# Reading a nanobody interface with a PfkB kinase domain

The target is a carbohydrate kinase PfkB domain-containing protein, possibly just one domain of it, and the binder is a 120-residue nanobody. All structures and binding effects here come from computation rather than measurement.

Target sequence: MIANEGEIRDISDIDEPEQAACWLLARGPEWVVVTLGARGALLVRADQAVHLPALPAVAADTSGAGDVF

Starting design: QVQLQESGGGLVQAGGSLRLSCAASGSSLRMNSAGWYRQAPGKQRELVAHSASSGRTYYADSVKGRFTISRDNAKNTVYLQMNSLKPEDTAVYYCNAWFARNPYIYDIYWGQGTQVTVSS

This is the structural model for those sequences.
Amino acid sequence: MIANEGEIRDISDIDEPEQAACWLLARGPEWVVVTLGARGALLVRADQAVHLPALPAVAADTSGAGDVF
Amino acid sequence: QVQLQESGGGLVQAGGSLRLSCAASGSSLRMNSAGWYRQAPGKQRELVAHSASSGRTYYADSVKGRFTISRDNAKNTVYLQMNSLKPEDTAVYYCNAWFARNPYIYDIYWGQGTQVTVSS
């Protein structure tokens, strides 16, 4: 399940994305991803969450392995 | 190993008050954020109150003005003060807390639940 902050707030009526994700997990999915715009994404499971900083587009463009762009 | 221990539940008459406590043990880390959920029979679990790491609080509309969440970070404990209780507040109440290992990884724990029963 993937949603942005606005979408998960609208569904859950909860302003904080972390708690909105926990609310959604109780409703069925095994994991939830909340996209946070420029701050990346939050991946939430029942027992753990991971904050992924500004990810695939930024990492692909500016990764230290390859200033190949 | 972190454990969340809930206390303060029980039977109370409508209009009464209860204070729930949820204490974390088994870790030197402080709660990053914490909240209370409840689940009544035949209903889905709902968020009741939440205390974010920023200090911002959230309350479900059904409890605003009656319930207050607070934390004591020195004791690694979160509280829910429940006033003006109604039969509709009858549920199992669950504590939830997040602990940051680092800026990127959080461990999430749930209490076992404590029954709150409000009689008319």

Residues are numbered sequentially along each chain, without an antibody numbering scheme.

The nanobody lays CDR3 alongside a strand of the target. Its Tyr104, Tyr106 and Ile108 form backbone hydrogen bonds with the target's His51, Ala49 and Asp47 respectively, while its Trp98 rests between that strand and a helix. The binder's Tyr37 and His50 hydrogen-bond to Gln19 on the helix, and CDR2 meets the target's acidic loop from Asp13 to Glu16.

Each mutant is built on the incumbent, the best design so far, and compared with it.

## 1. W98K

Provided W98K is present, the binder's hold on the target is predicted to loosen sharply. In the incumbent, CDR3's Trp98 lies against the target's Glu18, Cys22, Val44 and Ala49. With lysine, the complex cannot be modelled with confidence, so there are no new contacts to read. A thin, charged chain is probably a poor substitute for a broad ring on this mostly nonpolar patch.

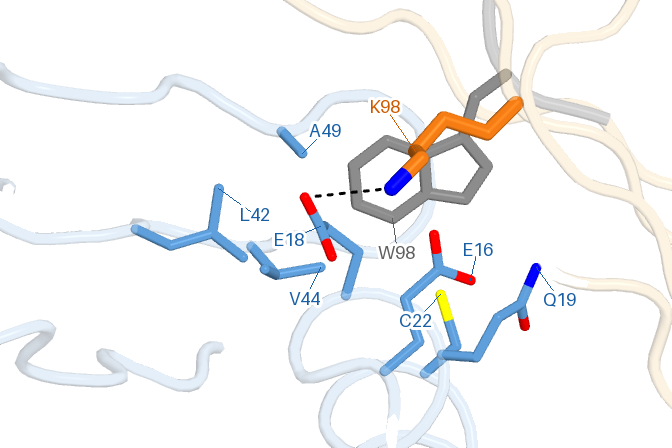
W98K, with the old side chain in gray, the new one in orange and target residues, including Glu18, Cys22, Val44 and Ala49, in blue. Here and below, any dashes link polar atoms that lie close in one sampled model; the discussion ignores those that don't recur across predictions.

## 2. Y58H

Should the binder carry Y58H, its predicted affinity will hold about steady. Tyr58, in CDR2, touches the target's Ile14 and hydrogen-bonds to the backbone of Asp13. Histidine keeps the Ile14 contact but gives up the bond, which suggests that the bond contributes little. The incumbent stays.

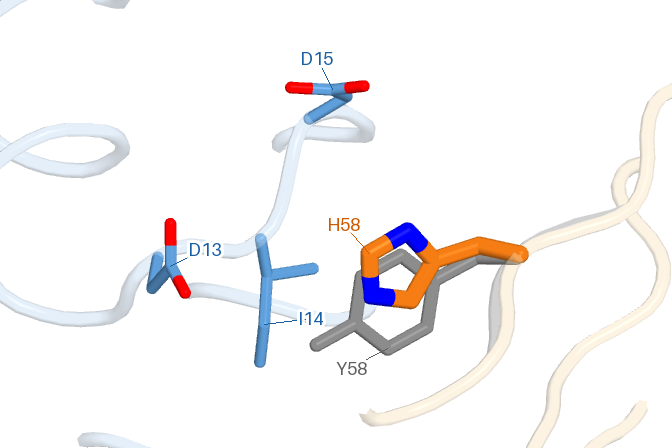
Y58H beside the target's Asp13, Ile14 and Asp15.

## 3. Y104L

For the Y104L mutant, modelled binding persists essentially unchanged. Tyr104 of CDR3 pairs its backbone with the target's His51 and leans on Pro53. Leucine does both and also nestles against His51. A backbone bond needs no particular side chain, which may explain the tolerance. Tyrosine is retained.

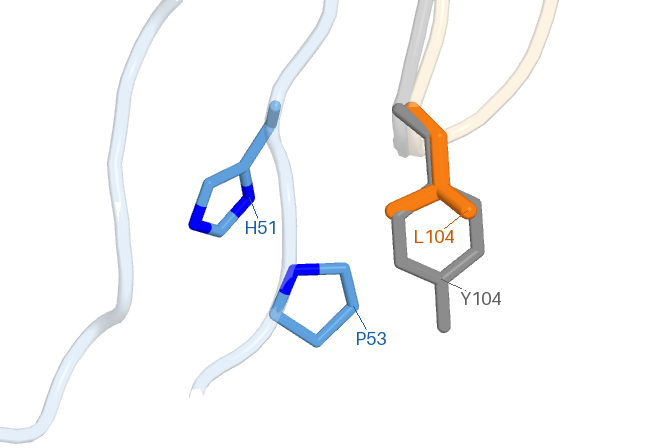
Y104L with the target's His51 and Pro53.

## 4. Y58R

One would expect the Y58R mutant to bind about as tightly as the incumbent. Arginine preserves tyrosine's contacts with the target's Ile14 and Asp13 backbone, adds salt bridges to Asp13 and Asp15, and lies against Asp15. The charges match well, but exposed salt bridges often barely repay the cost of displacing water and ordering a flexible chain. That may be the case here, and the replacement is not kept.

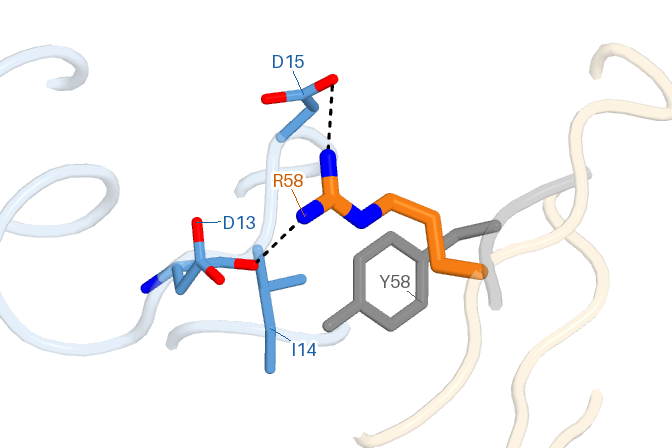
Y58R near Asp13, Ile14 and Asp15 of the target.

## 5. I108H

Provided I108H is present, the binder's modelled grip loosens. Ile108, late in CDR3, bonds through its backbone to the target's Asp47 and fits against Asp47 and Gln48. The histidine mutant yields no reliable binding arrangement. A polar ring may sit badly where a branched hydrocarbon fits, though no contacts are available to confirm it. Isoleucine stays.

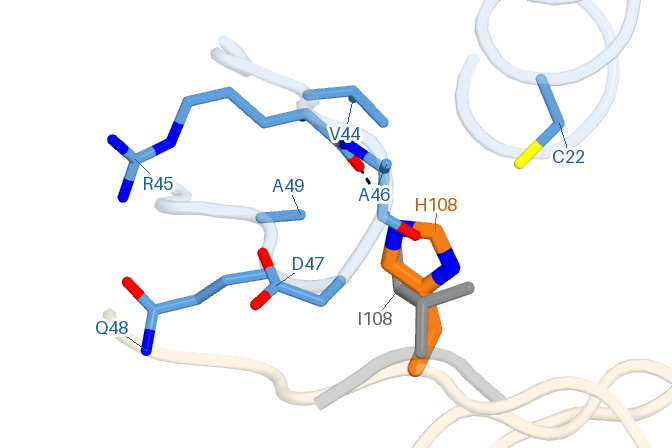
I108H amid target residues including Val44, Asp47 and Gln48.

## 6. A34V

Should the binder carry A34V, its predicted affinity will rise substantially. Ala34, in CDR1, has no consistent contact with the target, and valine only grazes the target's Gln19.

The larger changes happen nearby. The binder's Ser33 now touches the target's Glu18, and both Ser33 and the binder's Asn96 gain hydrogen bonds to Gln19. Meanwhile, the binder's His50 loses its bond to Gln19, and Tyr58 leaves the target's Ile14. Valine's extra bulk plausibly settles its neighbours into a better fit against the helix. This mutant becomes the incumbent.

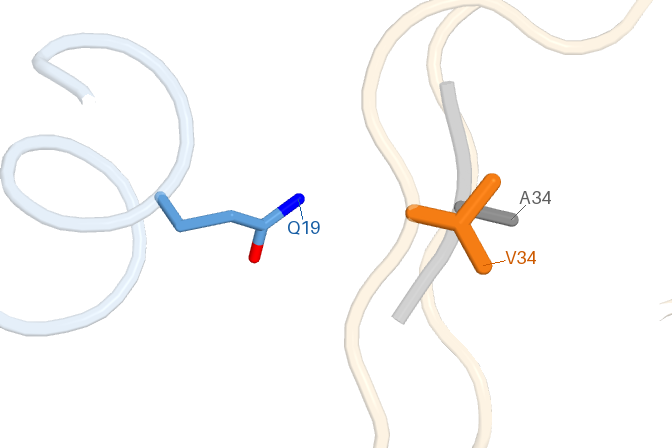
A34V next to the target's Gln19.

## 7. L29S

For the L29S mutant, computed binding stays much the same. Neither leucine nor serine at this CDR1 position makes lasting contact with the target. Elsewhere, the binder's Tyr37 picks up the target's Trp23, and Tyr58 bonds to the target's Asp13 backbone, with no evident benefit. The incumbent is unchanged.

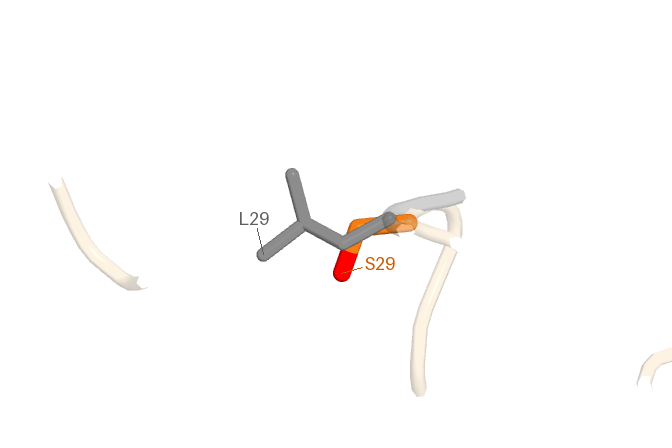
L29S, with no target residue near enough to be drawn.

## 8. I108H

One would expect I108H, now on the Val34 background, to bind far more weakly than the incumbent. Histidine retains isoleucine's backbone bond and its contacts with the target's Asp47 and Gln48. It also reaches Cys22, Val44 and Ala46 and hydrogen-bonds to the backbone of the target's Arg45, while the binder's Ser33 slips off Glu18.

More contacts need not mean a better fit. The ring may be crowding the site, or burying polar atoms at a cost. The replacement is dropped.

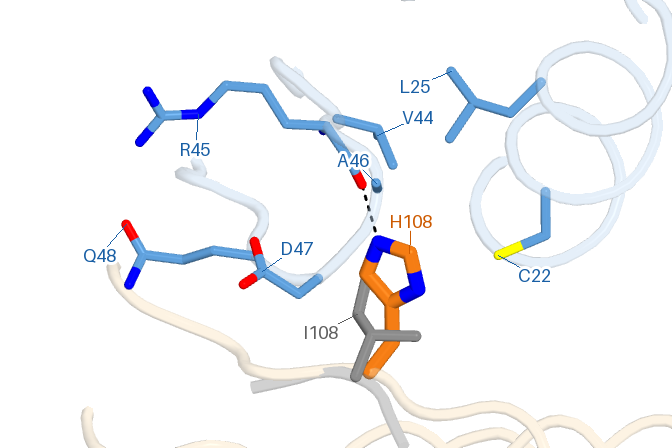
I108H with the target's Cys22, Val44, Arg45, Ala46, Asp47 and Gln48.

## 9. Y104F

Provided Y104F is present, the binder's grip is predicted to hold. In this incumbent, Tyr104's only steady contact is its backbone bond to the target's His51. Phenylalanine keeps that bond and touches Pro53, and the binder's Tyr58 bonds to the target's Asp13 backbone. The tyrosine hydroxyl appears dispensable, but removing it brings no gain, so it remains.

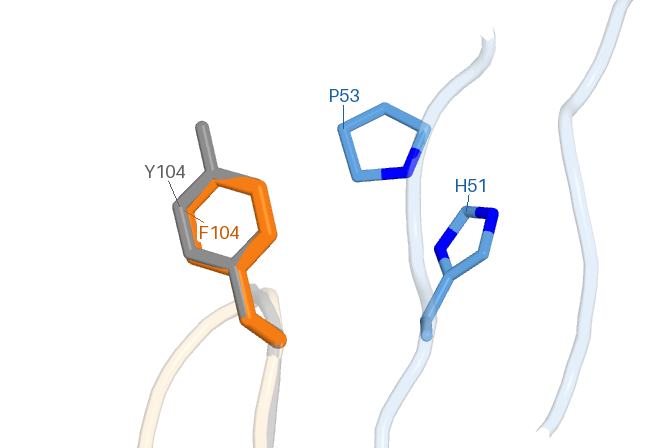
Y104F alongside His51 and Pro53 of the target.

## 10. S28T+V34A+A100P

Should the binder carry S28T+V34A+A100P, its computed affinity will fall steeply. Positions 28 in CDR1 and 100 in CDR3 make no steady target contact before or after, and Ala34 brushes the target's Gln19 as valine does. However, the binder's Ser33 loses the target's Glu18, and Tyr37 loses its bond to the Gln19 backbone. Tyr58 regains the target's Asp13 and Ile14.

Undoing A34V is a natural suspect, but proline could also distort CDR3, and this mutant cannot separate the replacements. None is carried forward.

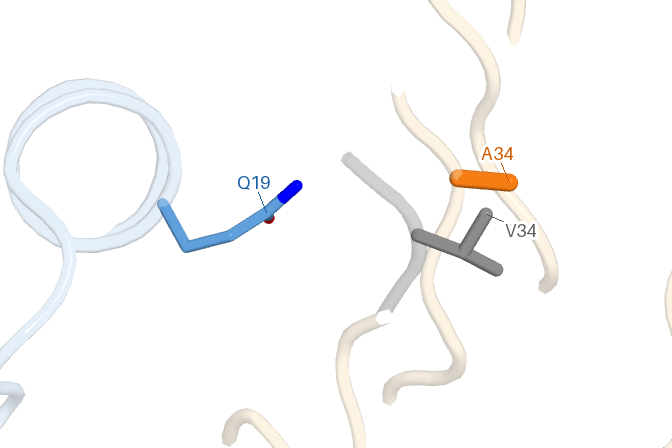
V34A, one of this mutant's replacements, beside the target's Gln19.

## 11. W98S

For the W98S mutant, predicted binding deteriorates badly. The incumbent's Trp98 covers the target's Glu18, Cys22, Leu42, Val44 and Ala49. Serine offers only a hydrogen bond to Glu18, and the binder's Ser33 loses contact with that residue. Taken with the lysine result, this suggests that the patch needs broad nonpolar cover, which a polar contact at its rim cannot replace. Tryptophan stays.

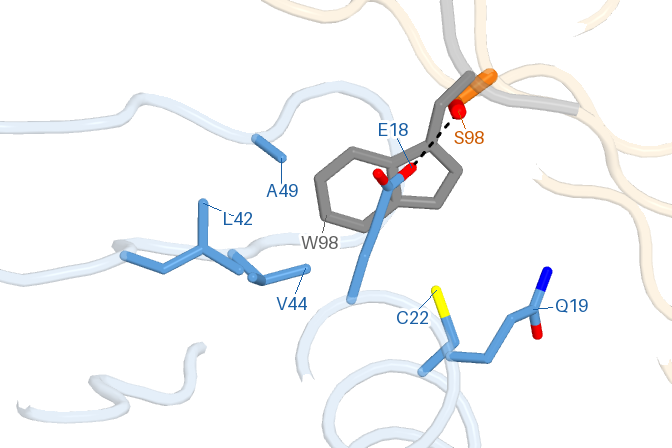
W98S facing the target's Glu18, Cys22, Leu42, Val44 and Ala49.

## 12. S33K

One would expect the S33K mutant to bind more weakly than the incumbent. Ser33 of CDR1 touches the target's Glu18 and hydrogen-bonds to Gln19. Lysine still touches Glu18 but forms no salt bridge with it, and the Gln19 bonds from both this position and the binder's Asn96 disappear. The long chain seems to disrupt a close polar arrangement that suits serine. The incumbent stands.

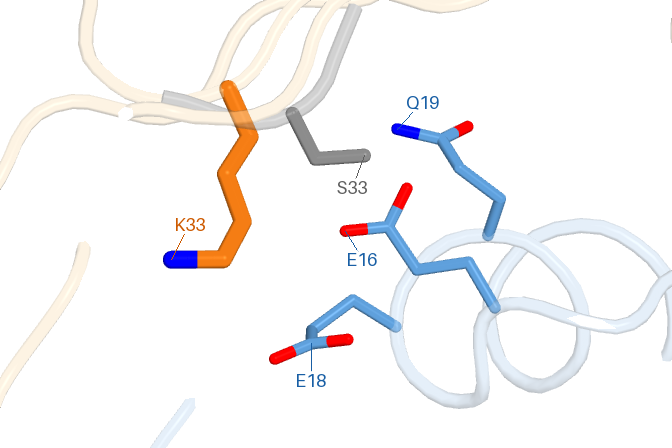
S33K near the target's Glu16, Glu18 and Gln19.

## 13. I108Y

Provided I108Y is present, the binder's hold is expected to loosen greatly. Whereas isoleucine sits against the target's Asp47 and Gln48, tyrosine leaves the complex without a trustworthy placement. Like histidine, it puts a rigid ring with a polar group where a compact aliphatic chain fits, so shape or polarity could be responsible. Ile108 is retained.

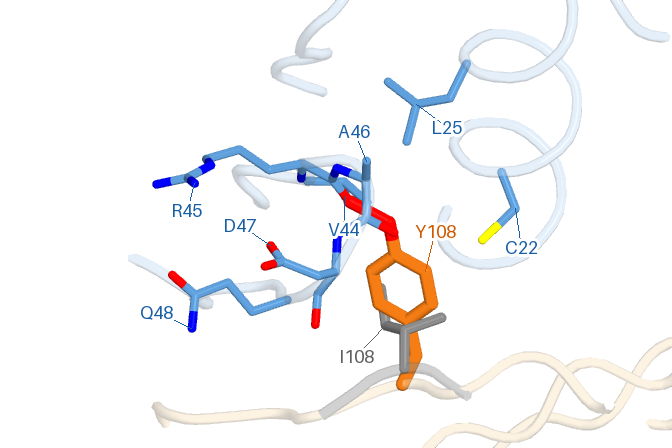
I108Y among target residues including Val44, Arg45, Asp47 and Gln48.

## 14. Y104M

Should the binder carry Y104M, its modelled affinity will remain about level. Methionine makes the same backbone bond to the target's His51 as tyrosine and adds nothing else. With leucine and phenylalanine also tolerated, the main chain appears to do the work here. The incumbent keeps its place.

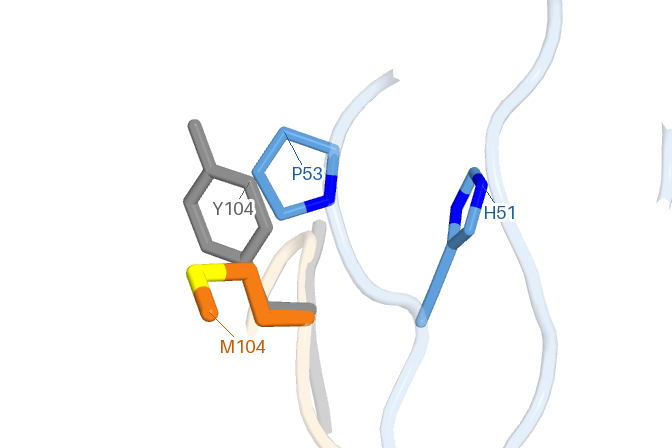
Y104M shown with the target's His51 and Pro53.

## 15. S28T+S54D+Y58H

For the S28T+S54D+Y58H mutant, predicted binding improves. Position 28 in CDR1 and position 54 in CDR2 have no steady target contact with either side chain. The incumbent's Tyr58 lies against the target's Asp15 and Glu16, whereas histidine touches only Asp15.

These contacts do not explain the gain. Y58H alone was neutral on the starting design, and neither of the other replacements has been tried singly, so none can take the credit. All three pass into the new incumbent.

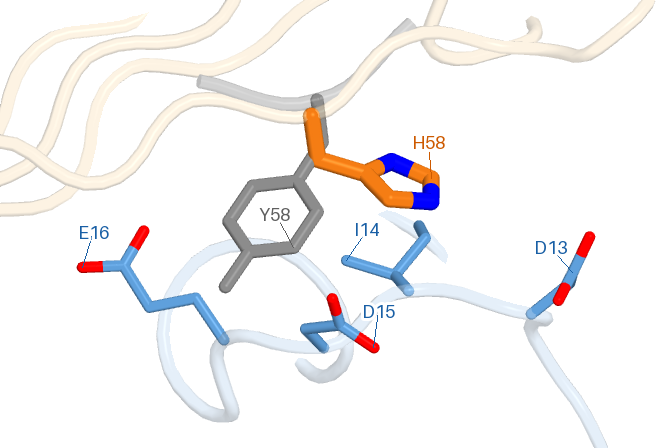
Y58H, one of this mutant's replacements, beside the target's Asp13, Ile14, Asp15 and Glu16.

## 16. N96S

One would expect the N96S mutant to bind much more weakly than the incumbent. Asn96, at the base of CDR3, hydrogen-bonds to the target's Gln19, while serine makes no consistent target contact. Serine is polar too, but probably too short to span the gap, leaving the glutamine less well partnered. Asparagine stays.

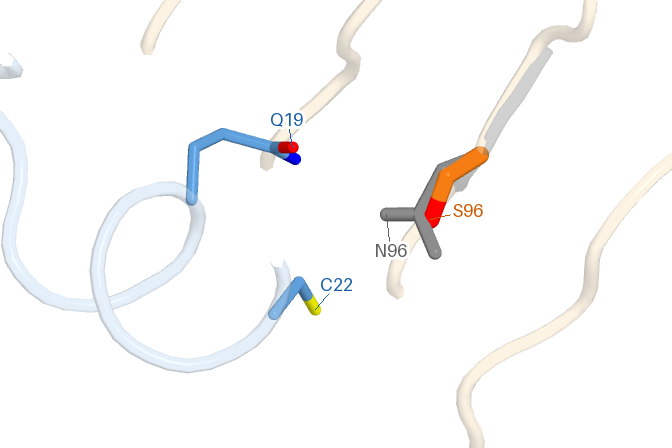
N96S opposite the target's Gln19 and Cys22.

## 17. S53Y

Provided S53Y is present, the binder's computed hold remains about the same. Ser53 of CDR2 only skims the target's Glu16, and the much larger tyrosine does no more. The position seems to have room to spare but little to grip, and the replacement is not adopted.

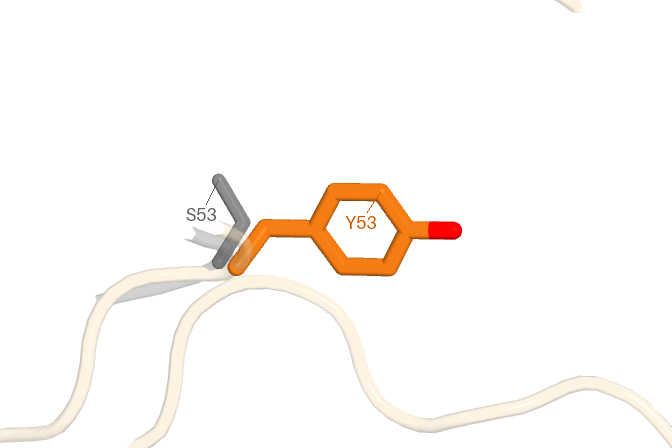
S53Y, with no target residue close enough to appear.

## The final design

The best design overall is mutant 15, which differs from the start by S28T+A34V+S54D+Y58H. It is predicted to bind far better than the starting design, though its modelled interface is only moderately confident.

Final sequence: QVQLQESGGGLVQAGGSLRLSCAASGSTLRMNSVGWYRQAPGKQRELVAHSASDGRTHYADSVKGRFTISRDNAKNTVYLQMNSLKPEDTAVYYCNAWFARNPYIYDIYWGQGTQVTVSS

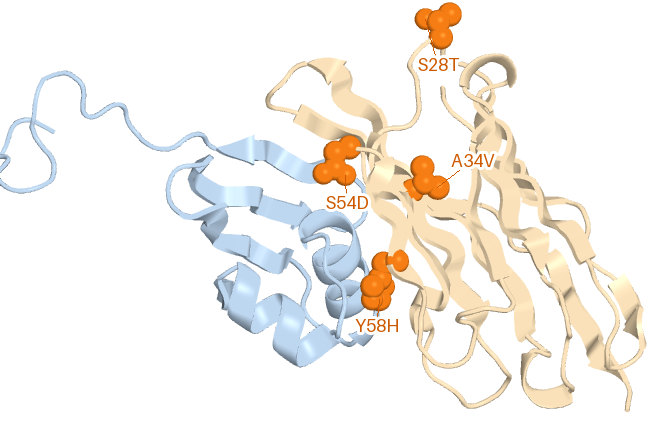
The whole final complex, with the target in pale blue, the binder in pale orange and the side chains that differ from the start as orange spheres.

## What this target wants

The predictions favor a large nonpolar ring at binder position 98, where tryptophan covers the target's Cys22, Leu42, Val44 and Ala49. They also favor short polar partners for the target's Gln19: the binder's Ser33 and Asn96, working alongside Tyr37. Valine at 34 appears to support that arrangement indirectly.

Along the target's strand, the favored designs keep the backbone pairing of binder residues 104, 106 and 108. Position 104 accepts several sizeable hydrophobic side chains, while 108 prefers isoleucine to either ring tried. Positions 29, 53 and 58 tolerate the replacements tested, and Thr28, Asp54 and His58 are supported only as a set.

The predictions argue against lysine or serine at 98, histidine or tyrosine at 108, lysine at 33 and serine at 96. Adding positive charge near the target's acidic residues brings no predicted gain where it is tried, so the fit against the helix and strand deserves priority.